Researcher: The target is the 60S ribosome subunit biogenesis protein NIP7 homolog from Platyhelminthes.

Target sequence: MRRLKANEHRVLVEKINKYIQDASVLLERSGEKYDFYFHRDRVFYCRVDLAKKAESVSRKNLLSFGTCFGKFTKGGKFRLHITALPYLAPYAKNRIWVKPAAEQHFLYGQHVLKSGLARVSEDISQYDGAVIMSMNDIPLGFGVAAKSTSQMKNTDPMTIIAFHQADIGEYIRSEETIV

Starting minibinder: EVKIILFPDPVPYPKEQFEEILKILLKAAGNGKKSKKYLKYFKDHFQFLYERTKDKNLIPLYLKIKQ

Modelled complex:
């Protein structure tokens, strides 16, 4: 395990800031200091004092520590893992609430259609990050706006208004999601 | 082969939110045997962490053995 390189940190922060105003709010929680660490193509979010203790473990045997935020892709981008959702959702810039029927479709990996839209944040720009919400204000996952807020209000029911990125249904599709 | 999981970050979900997530995932699992098994892993994992994080100095060491 190691700290991120400057380029890696920039790519990570850029992705996080697609969903929240300022990634720096993640660096301190409840009086404790947190940071991001690299291990085997994955980025882990961990309390700094605990990450120091994890350094004493053999790198060959270490599977994970703290919380996985995601991984770098072949194209040099960063892909958020669903386990980052509870850390980002409270700070989300944009939210898209889905109707109950569309909730289940989203949890099966489907994009959000206009017909499934219940409520949406003001002033979403096309391709902004958004947290997909249930009507009970439960974060369901990550999405990317396919249309602006005004376009979402004035489009055909079968039009995609948000692209699926990740969803909490992953917890019931793979044992490895929780680590 | 021994795989080590250290210091899983215990609880970003408020307890009320976690309970609603369980309801949502139970509905999504339907009658799926594998999905219900993974839902039990999810539930047990976070319940275990809730008990351990009451004292921030008692962070559990967690081992996962794949053999």
């Amino acid at each position: 395990m190691r700290r991120l390189k400057a380029n890696e940190h920039r790519v990570l922060v850029e992705k996080i800031n697609k969903y929240i105003q300022d990634a720096s709010v993640l660096l301190e929680r409840s009086g404790e200091k947190y940071d991001f660490y690299f291990h085997r193509d994955r980025v882990f979010y961990c309390r700094v004092d605990l990450a120091k203790k994890a350094e004493s473990v053999s790198r060959k045997n270490l599977l994970s520590f703290g919380t996985c935020f995601g991984k770098f892709t072949k194209g040099g981008k960063f892909r958020l893992h669903i386990t980052a959702l509870p850390y980002l959702a409270p700070y989300a810039k944009n939210r898209i609430w889905v109707k109950p029927a569309a909730e289940q479709h989203f949890l099966y990996g489907q994009h959000v259609l206009k017909s499934g839209l219940a409520r949406v944040s003001e002033d979403i720009s096309q391709y902004d990050g958004a947290v997909i919400m249930s009507m009970n204000d439960i974060p369901l996952g990550f999405g990317v706006a396919a249309k602006s807020t005004s376009q979402m209000k004035n489009t055909d029911p079968m039009t995609i208004i948000a692209f699926h990125q990740a969803d909490i249904g992953e917890y019931i599709r793979s044992e490895e999601t929780i680590v | 082969e021994v795989k080590i999981i250290l210091f899983p970050d215990p609880v970003p979900y408020p307890k009320e939110q976690f309970e609603e997530i369980l309801k949502i995932l139970l509905k999504a699992a339907g009658n799926g045997k594998k999905s219900k098994k993974y839902l039990k892993y999810f539930k047990d994992h976070f319940q275990f962490l809730y008990e351990r994080t009451k004292d921030k100095n008692l962070i559990p060491l967690y081992l996962k053995i794949k053999q």

Modeller: Every structure and verdict here is a prediction, with no experiment behind it.

Researcher: What do Q17L, A28V, F42L and K56A do together?

Modeller: In the binder's first helix, Gln17 rests against target Pro139, and Ala28's backbone hydrogen-bonds to target Tyr108. Phe42, in the second helix, meets target Tyr171 and Ile178, while loop residue Lys56 has no lasting partner. The variant ranks far lower than the start, with no reliable placement. Branched valine may crowd position 28, but no swap is isolated.

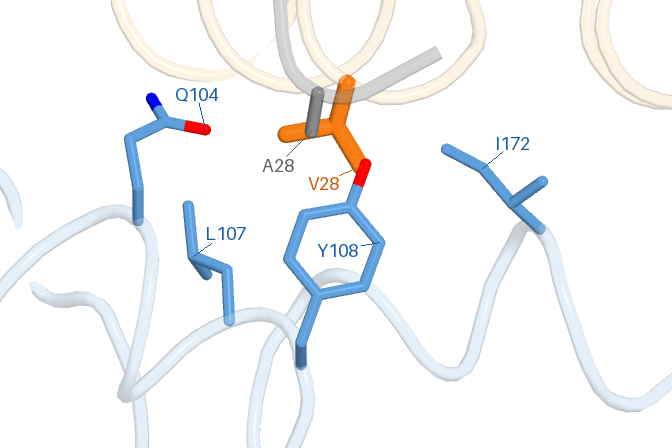
A28V beside target Gln104, Leu107, Tyr108 and Ile172, with the old side chain gray, the new one orange and target residues blue. Each close-up shows one of several predicted models, with close polar atoms joined by dashes; the discussion ignores those that don't recur across predictions.

Researcher: How about V2L, D9T, Y41H and K66V?

Modeller: The binder's loop residue Asp9 hydrogen-bonds to target Tyr87, and helical Tyr41 leans on target Glu175. Near the binder's ends, Val2 and Lys66 only graze target Asn61 and Glu176. By the score this is far inferior, and its position is uncertain. Threonine may not reproduce the aspartate's bond.

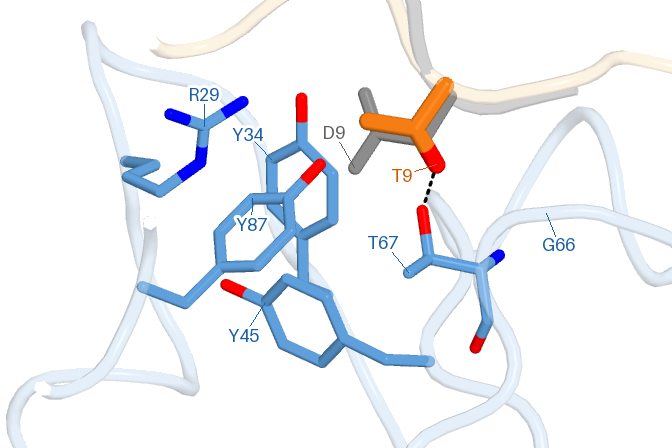
D9T near target Tyr34, Tyr45, Thr67 and Tyr87.

Researcher: And V11P with Q17E?

Modeller: The binder's loop residue Val11 has no steady contact, and Gln17 lies against target Pro139. This variant ranks higher and becomes the incumbent, carrying both swaps forward. Pro11 stays clear of the target, and Glu17 just brushes target Ile138 and Pro139. Binder Tyr41 gains target Ile178, while binder Leu6 and Phe7 lose some contacts. The contacts hardly explain the gain, though proline may stiffen the loop.

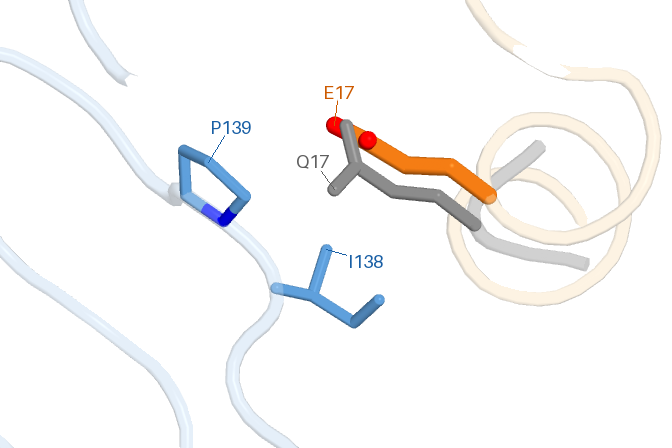
Q17E beside target Ile138 and Pro139.

Researcher: What about Y13D, I24R, Y38Q and F42E?

Modeller: The binder's loop residue Tyr13 touches target Pro86 and hydrogen-bonds to target Tyr171. In the helices, Ile24 meets target Ile138 and Leu140, Tyr38 spans target Ile172 through Glu175, and Phe42 meets target Tyr171 and Ile178. The variant ranks far below the incumbent and has no dependable pose. Burying polar or charged groups against these greasy patches is probably costly.

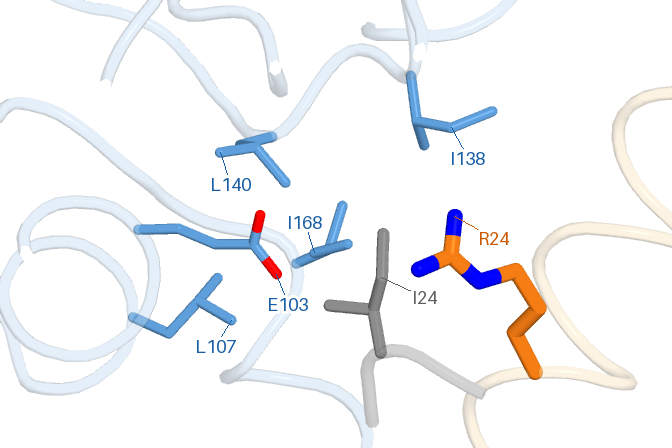
I24R, overlaid on the earlier design's pose, among target Glu103, Leu107, Ile138, Leu140 and Ile168.

Researcher: How do I5H and S35V fare?

Modeller: Ile5, on the binder's first strand, nestles against target Leu63 and Val179, and second-helix Ser35 touches target Ile172. The pair is far inferior by the score, with no trustworthy docking. Histidine may be too polar for its neighbours, or valine too bulky for serine's place.

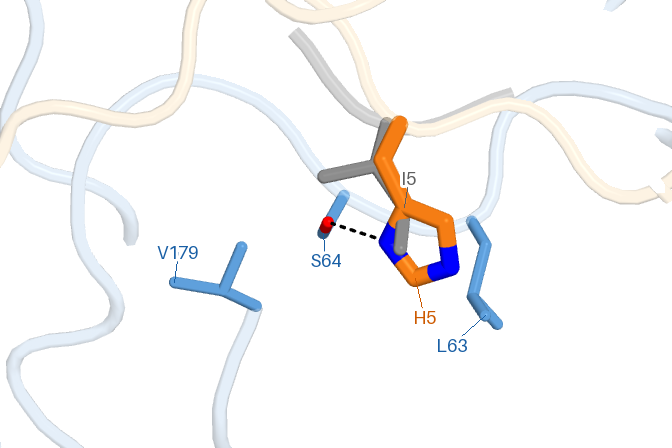
I5H beside target Leu63, Ser64 and Val179.

Researcher: Take K3T, L25I, K27L and A28R.

Modeller: Strand residue Lys3 touches target Leu63, bonds to target Lys60's backbone and sits near the like-charged target Arg40. Along the binder's first helix, Leu25 meets target Ile168, Tyr171 and Ile172, Lys27 meets target Gln104, and Ala28 bonds to target Tyr108. The result ranks much lower, and its placement is unclear. Reshaping three nearby helix positions may spoil their fit.

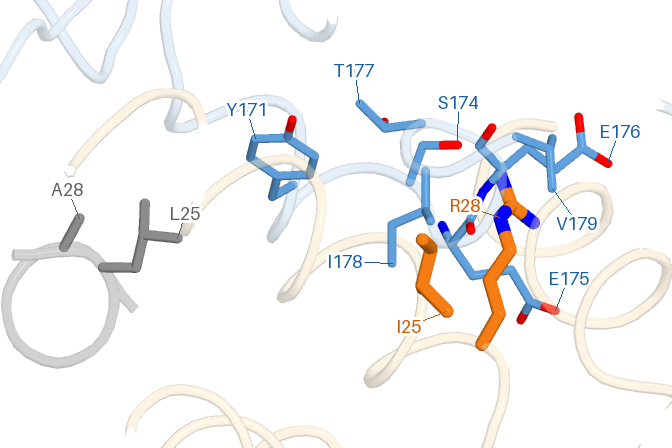
A28R and L25I, overlaid on the earlier design's pose, with target Tyr171 and Ser174 through Val179.

Researcher: What happens with I4F, L6E, P8L and Y38H?

Modeller: Binder Ile4 and Leu6 pair their backbones with target Asn61, Leu63, Ser64 and Gly66. Ile4 also touches target Val57, and Leu6 meets target Leu50, Ala54 and Phe65. Loop residue Pro8 covers target Gly66, and Tyr38 spans target Ile172 through Glu175. This variant ranks lower. Phe4 and Glu6 now touch target Leu63, Leu8 skims target Leu50, and binder Ile5 takes over Ile4's backbone bonds. The strand seems to slip by one residue, perhaps keeping glutamate out of leucine's nonpolar seat. His38 retains tyrosine's contacts and adds a bond to target Ile172's backbone.

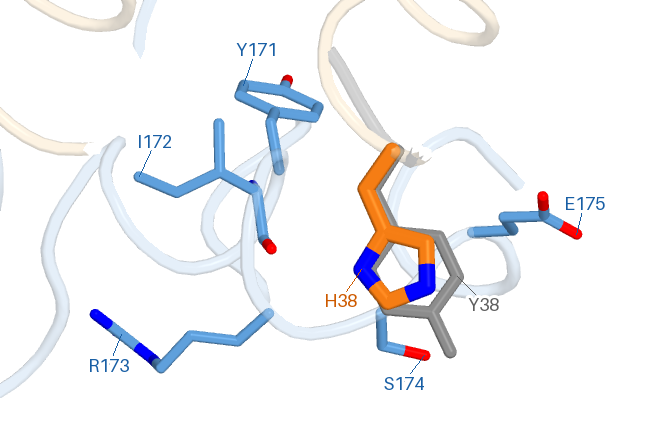
Y38H alongside target Tyr171 through Glu175.

Researcher: And L25I with H45R?

Modeller: Binder Leu25 fits against target Ile168, Tyr171 and Ile172, and second-helix His45 touches target Ile178. The score marks this variant as far inferior, and no convincing pose emerges. Isoleucine branches nearer the backbone than leucine and may fit poorly, though arginine's charge could equally be responsible.

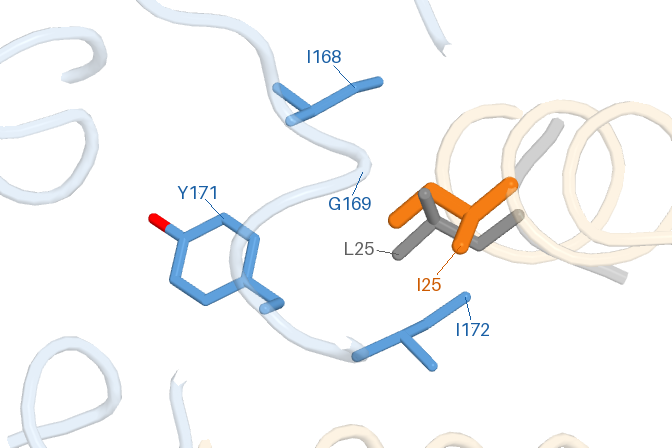
L25I facing target Ile168, Gly169, Tyr171 and Ile172.

Researcher: What comes of P10L, Y38W, K56S and K64Y?

Modeller: The binder's loop residue Pro10 grazes target Tyr34 and Tyr87, and Tyr38 lines target Ile172 through Glu175. In the incumbent, Lys56 forms a salt bridge with target Glu32 and a backbone hydrogen bond to target Arg47. Second-strand Lys64 has no regular partner. The variant ranks far lower, without a settled position. Losing the salt bridge or enlarging the ring at 38 could contribute.

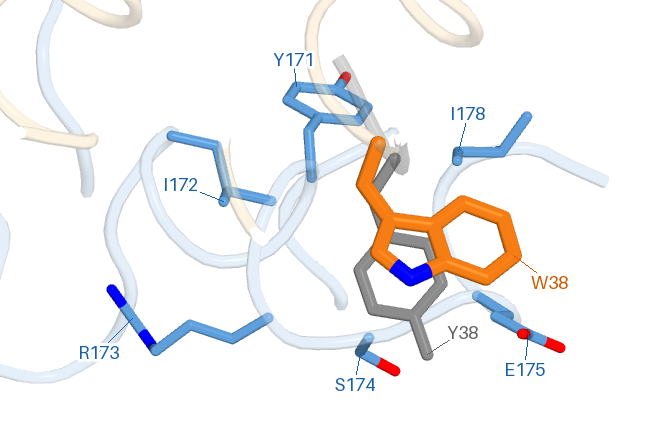
Y38W alongside target Tyr171 through Glu175 and Ile178.

Researcher: How about L39Q, K56E, N57Y and K64E?

Modeller: Second-helix Leu39 touches target Ile172, and Lys56 pairs with target Glu32. Its loop neighbour Asn57 brushes target Lys53, while Lys64 has no steady contact. This set is far inferior by the score and cannot be placed reliably. Glutamate at 56 would turn attraction into repulsion, and glutamine would weaken a nonpolar contact.

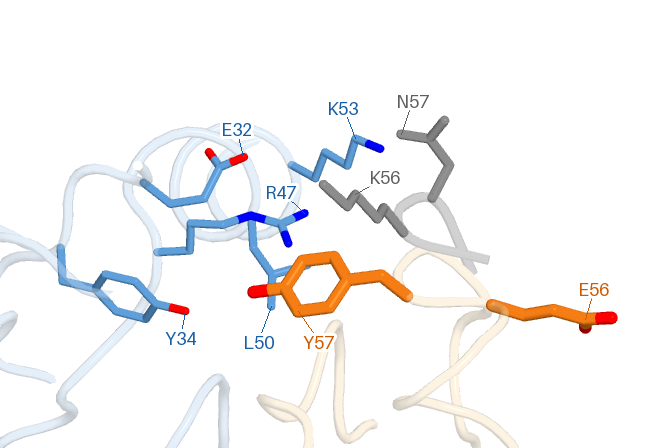
K56E and N57Y, overlaid on the earlier design's pose, near target Glu32, Arg47, Leu50 and Lys53.

Researcher: What do F7L, A28M, L39F and H45F give?

Modeller: Phe7, just past the binder's first strand, skims target Leu50. Helical Ala28, Leu39 and His45 contact target Tyr108, Ile172 and Ile178, respectively. The variant ranks far beneath the incumbent, its pose in doubt. Three helix side chains grow, so crowding may outweigh any added hydrophobic contact.

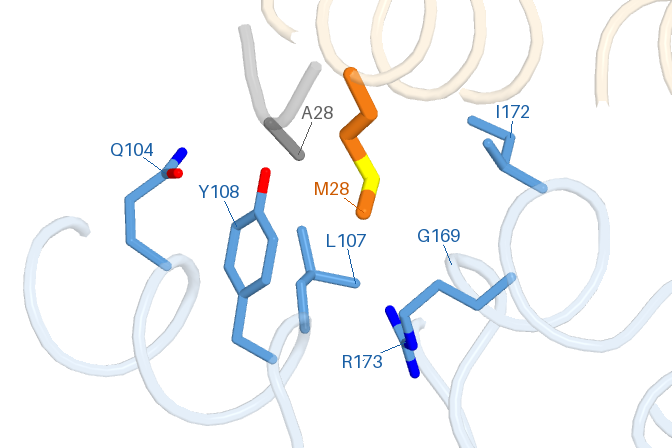
A28M among target Gln104, Leu107, Tyr108 and Ile172.

Researcher: Consider I4P, E17G, I24S and A28L.

Modeller: Binder Ile4 pairs with the backbone of target Asn61 and Leu63. In the first helix, Glu17 grazes target Ile138 and Pro139, Ile24 meets target Ile138 and Leu140, and Ala28 bonds to target Tyr108. By the score the variant is much inferior, with no credible placement. Proline lacks the amide hydrogen used in strand pairing, glycine tends to loosen helices, and serine offers little nonpolar surface, so several causes are plausible.

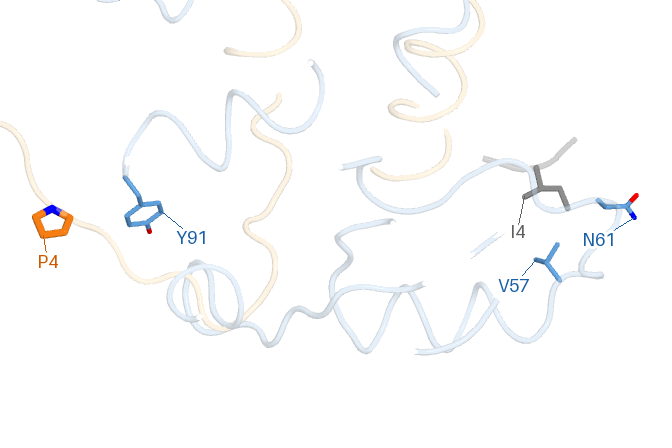
I4P, overlaid on the earlier design's pose, near target Val57, Asn61 and Tyr91.

Researcher: And I5L with L6T?

Modeller: On the binder's strand, Ile5 touches target Leu63 and Val179. Leu6 meets target Leu50, Ala54 and Phe65 and pairs with target Ser64 and Gly66. The variant ranks far lower. The binder shifts: Leu5 only brushes target Ser64, Thr6 holds no steady contact, and Ile4 loses its backbone bonds. Threonine may be too short and polar to anchor the strand, though leucine at 5 could share the blame.

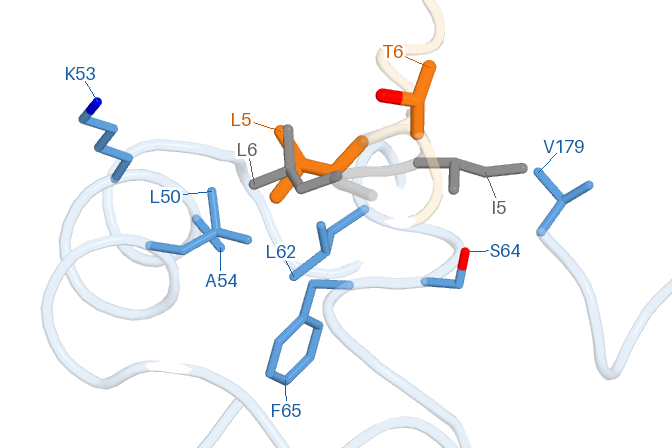
L6T and I5L near target Leu50, Ala54, Ser64, Phe65 and Val179.

Researcher: How do K3W, Y13F, A29I and K56W do?

Modeller: Binder Lys3 contacts target Lys60 and Leu63, Tyr13 bonds to target Tyr171, first-helix Ala29 grazes target Ile172, and Lys56 bridges to target Glu32. This one is far inferior by the score, and its docking is unresolved. Phenylalanine lacks tyrosine's hydrogen-bonding hydroxyl and tryptophan cannot form the salt bridge, either of which may matter.

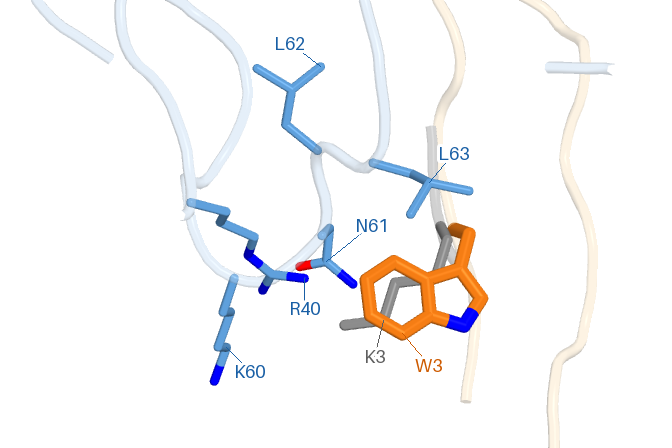
K3W near target Arg40 and Lys60 through Leu63.

Researcher: What about Y38R and Y41R?

Modeller: On the binder's second helix, Tyr38 covers target Ile172 through Glu175, and Tyr41 touches target Glu175 and Ile178. The pair ranks lower. Arg38 keeps only target Ile172 and Arg173, while Arg41 retains target Ile178 and bonds to target Glu175's backbone. Contacts also shift around the binder's strand. Flat rings probably cover this stretch better than flexible arginines.

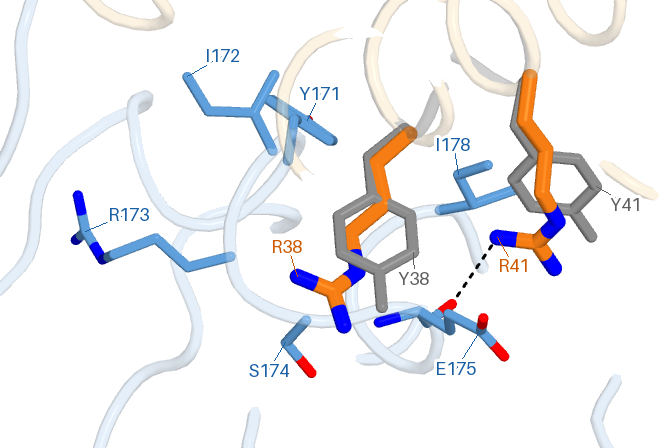
Y38R and Y41R beside target Tyr171 through Glu175 and Ile178.

Researcher: And K3L, P8N, Y13W and F46Y?

Modeller: Binder Lys3 contacts target Lys60 and Leu63 near target Arg40, and Pro8 rests on target Gly66. Tyr13 contacts target Pro86 and Tyr171, while second-helix Phe46 has no lasting partner. The variant is superior by the score, and all four swaps enter the incumbent. Asn8 keeps the Gly66 contact and hydrogen-bonds to target Thr67, Tyr87 and the backbones of Tyr45 and Arg47. Trp13 preserves tyrosine's contacts and adds target Leu85 and Pro139. Leu3 touches target Asn61 and removes a likely repulsion, while Tyr46 stays clear. The richer loop contacts plausibly help, but no swap earns the credit alone.

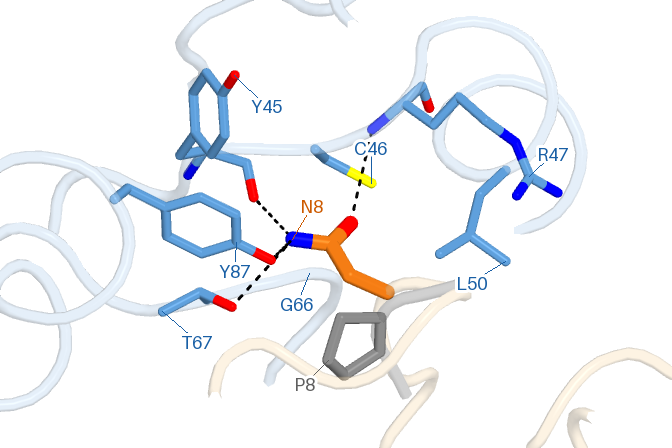
P8N among target Tyr45, Arg47, Gly66, Thr67 and Tyr87.

Researcher: Which design is best overall?

Modeller: The one carrying K3L, P8N, V11P, Y13W, Q17E and F46Y. It ranks far higher than the start, and its predicted interface is confident.

Final sequence: EVLIILFNDPPPWPKEEFEEILKILLKAAGNGKKSKKYLKYFKDHYQFLYERTKDKNLIPLYLKIKQ

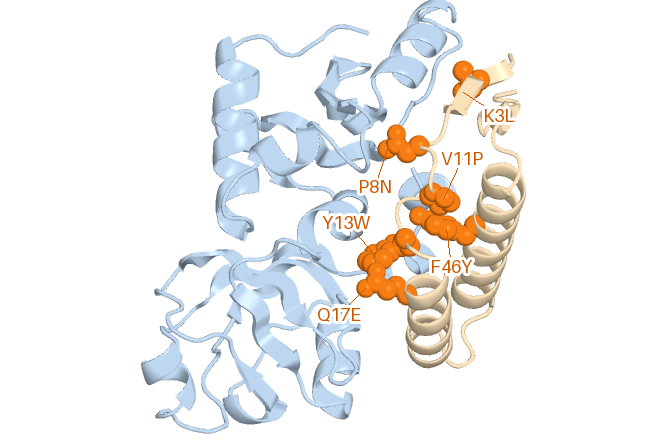
The whole final complex, with the target pale blue, the binder pale orange and side chains that differ from the start as orange spheres.

Researcher: What does this target want from a binder?

Modeller: The predictions favor a strand paired along target Asn61 to Gly66, with nonpolar binder Ile4, Ile5 and Leu6 anchoring it. In the following loop, they favor a small hydrogen-bonding side chain at 8 and a large, hydrogen-bonding aromatic at 13.

On the helices, binder Ile21, Ile24, Leu25 and Leu39 supply aliphatic cover for target Ile138, Leu140, Ile168 and Ile172. Rings at binder positions 38, 41, 42 and 45 suit the target stretch from Tyr171 to Ile178.

The predictions lean against proline or polar groups at the strand's anchors, charge on the hydrophobic faces, anything larger than alanine at 28 and replacing binder Lys56. Every variant changes several residues, so each single-position preference remains an inference.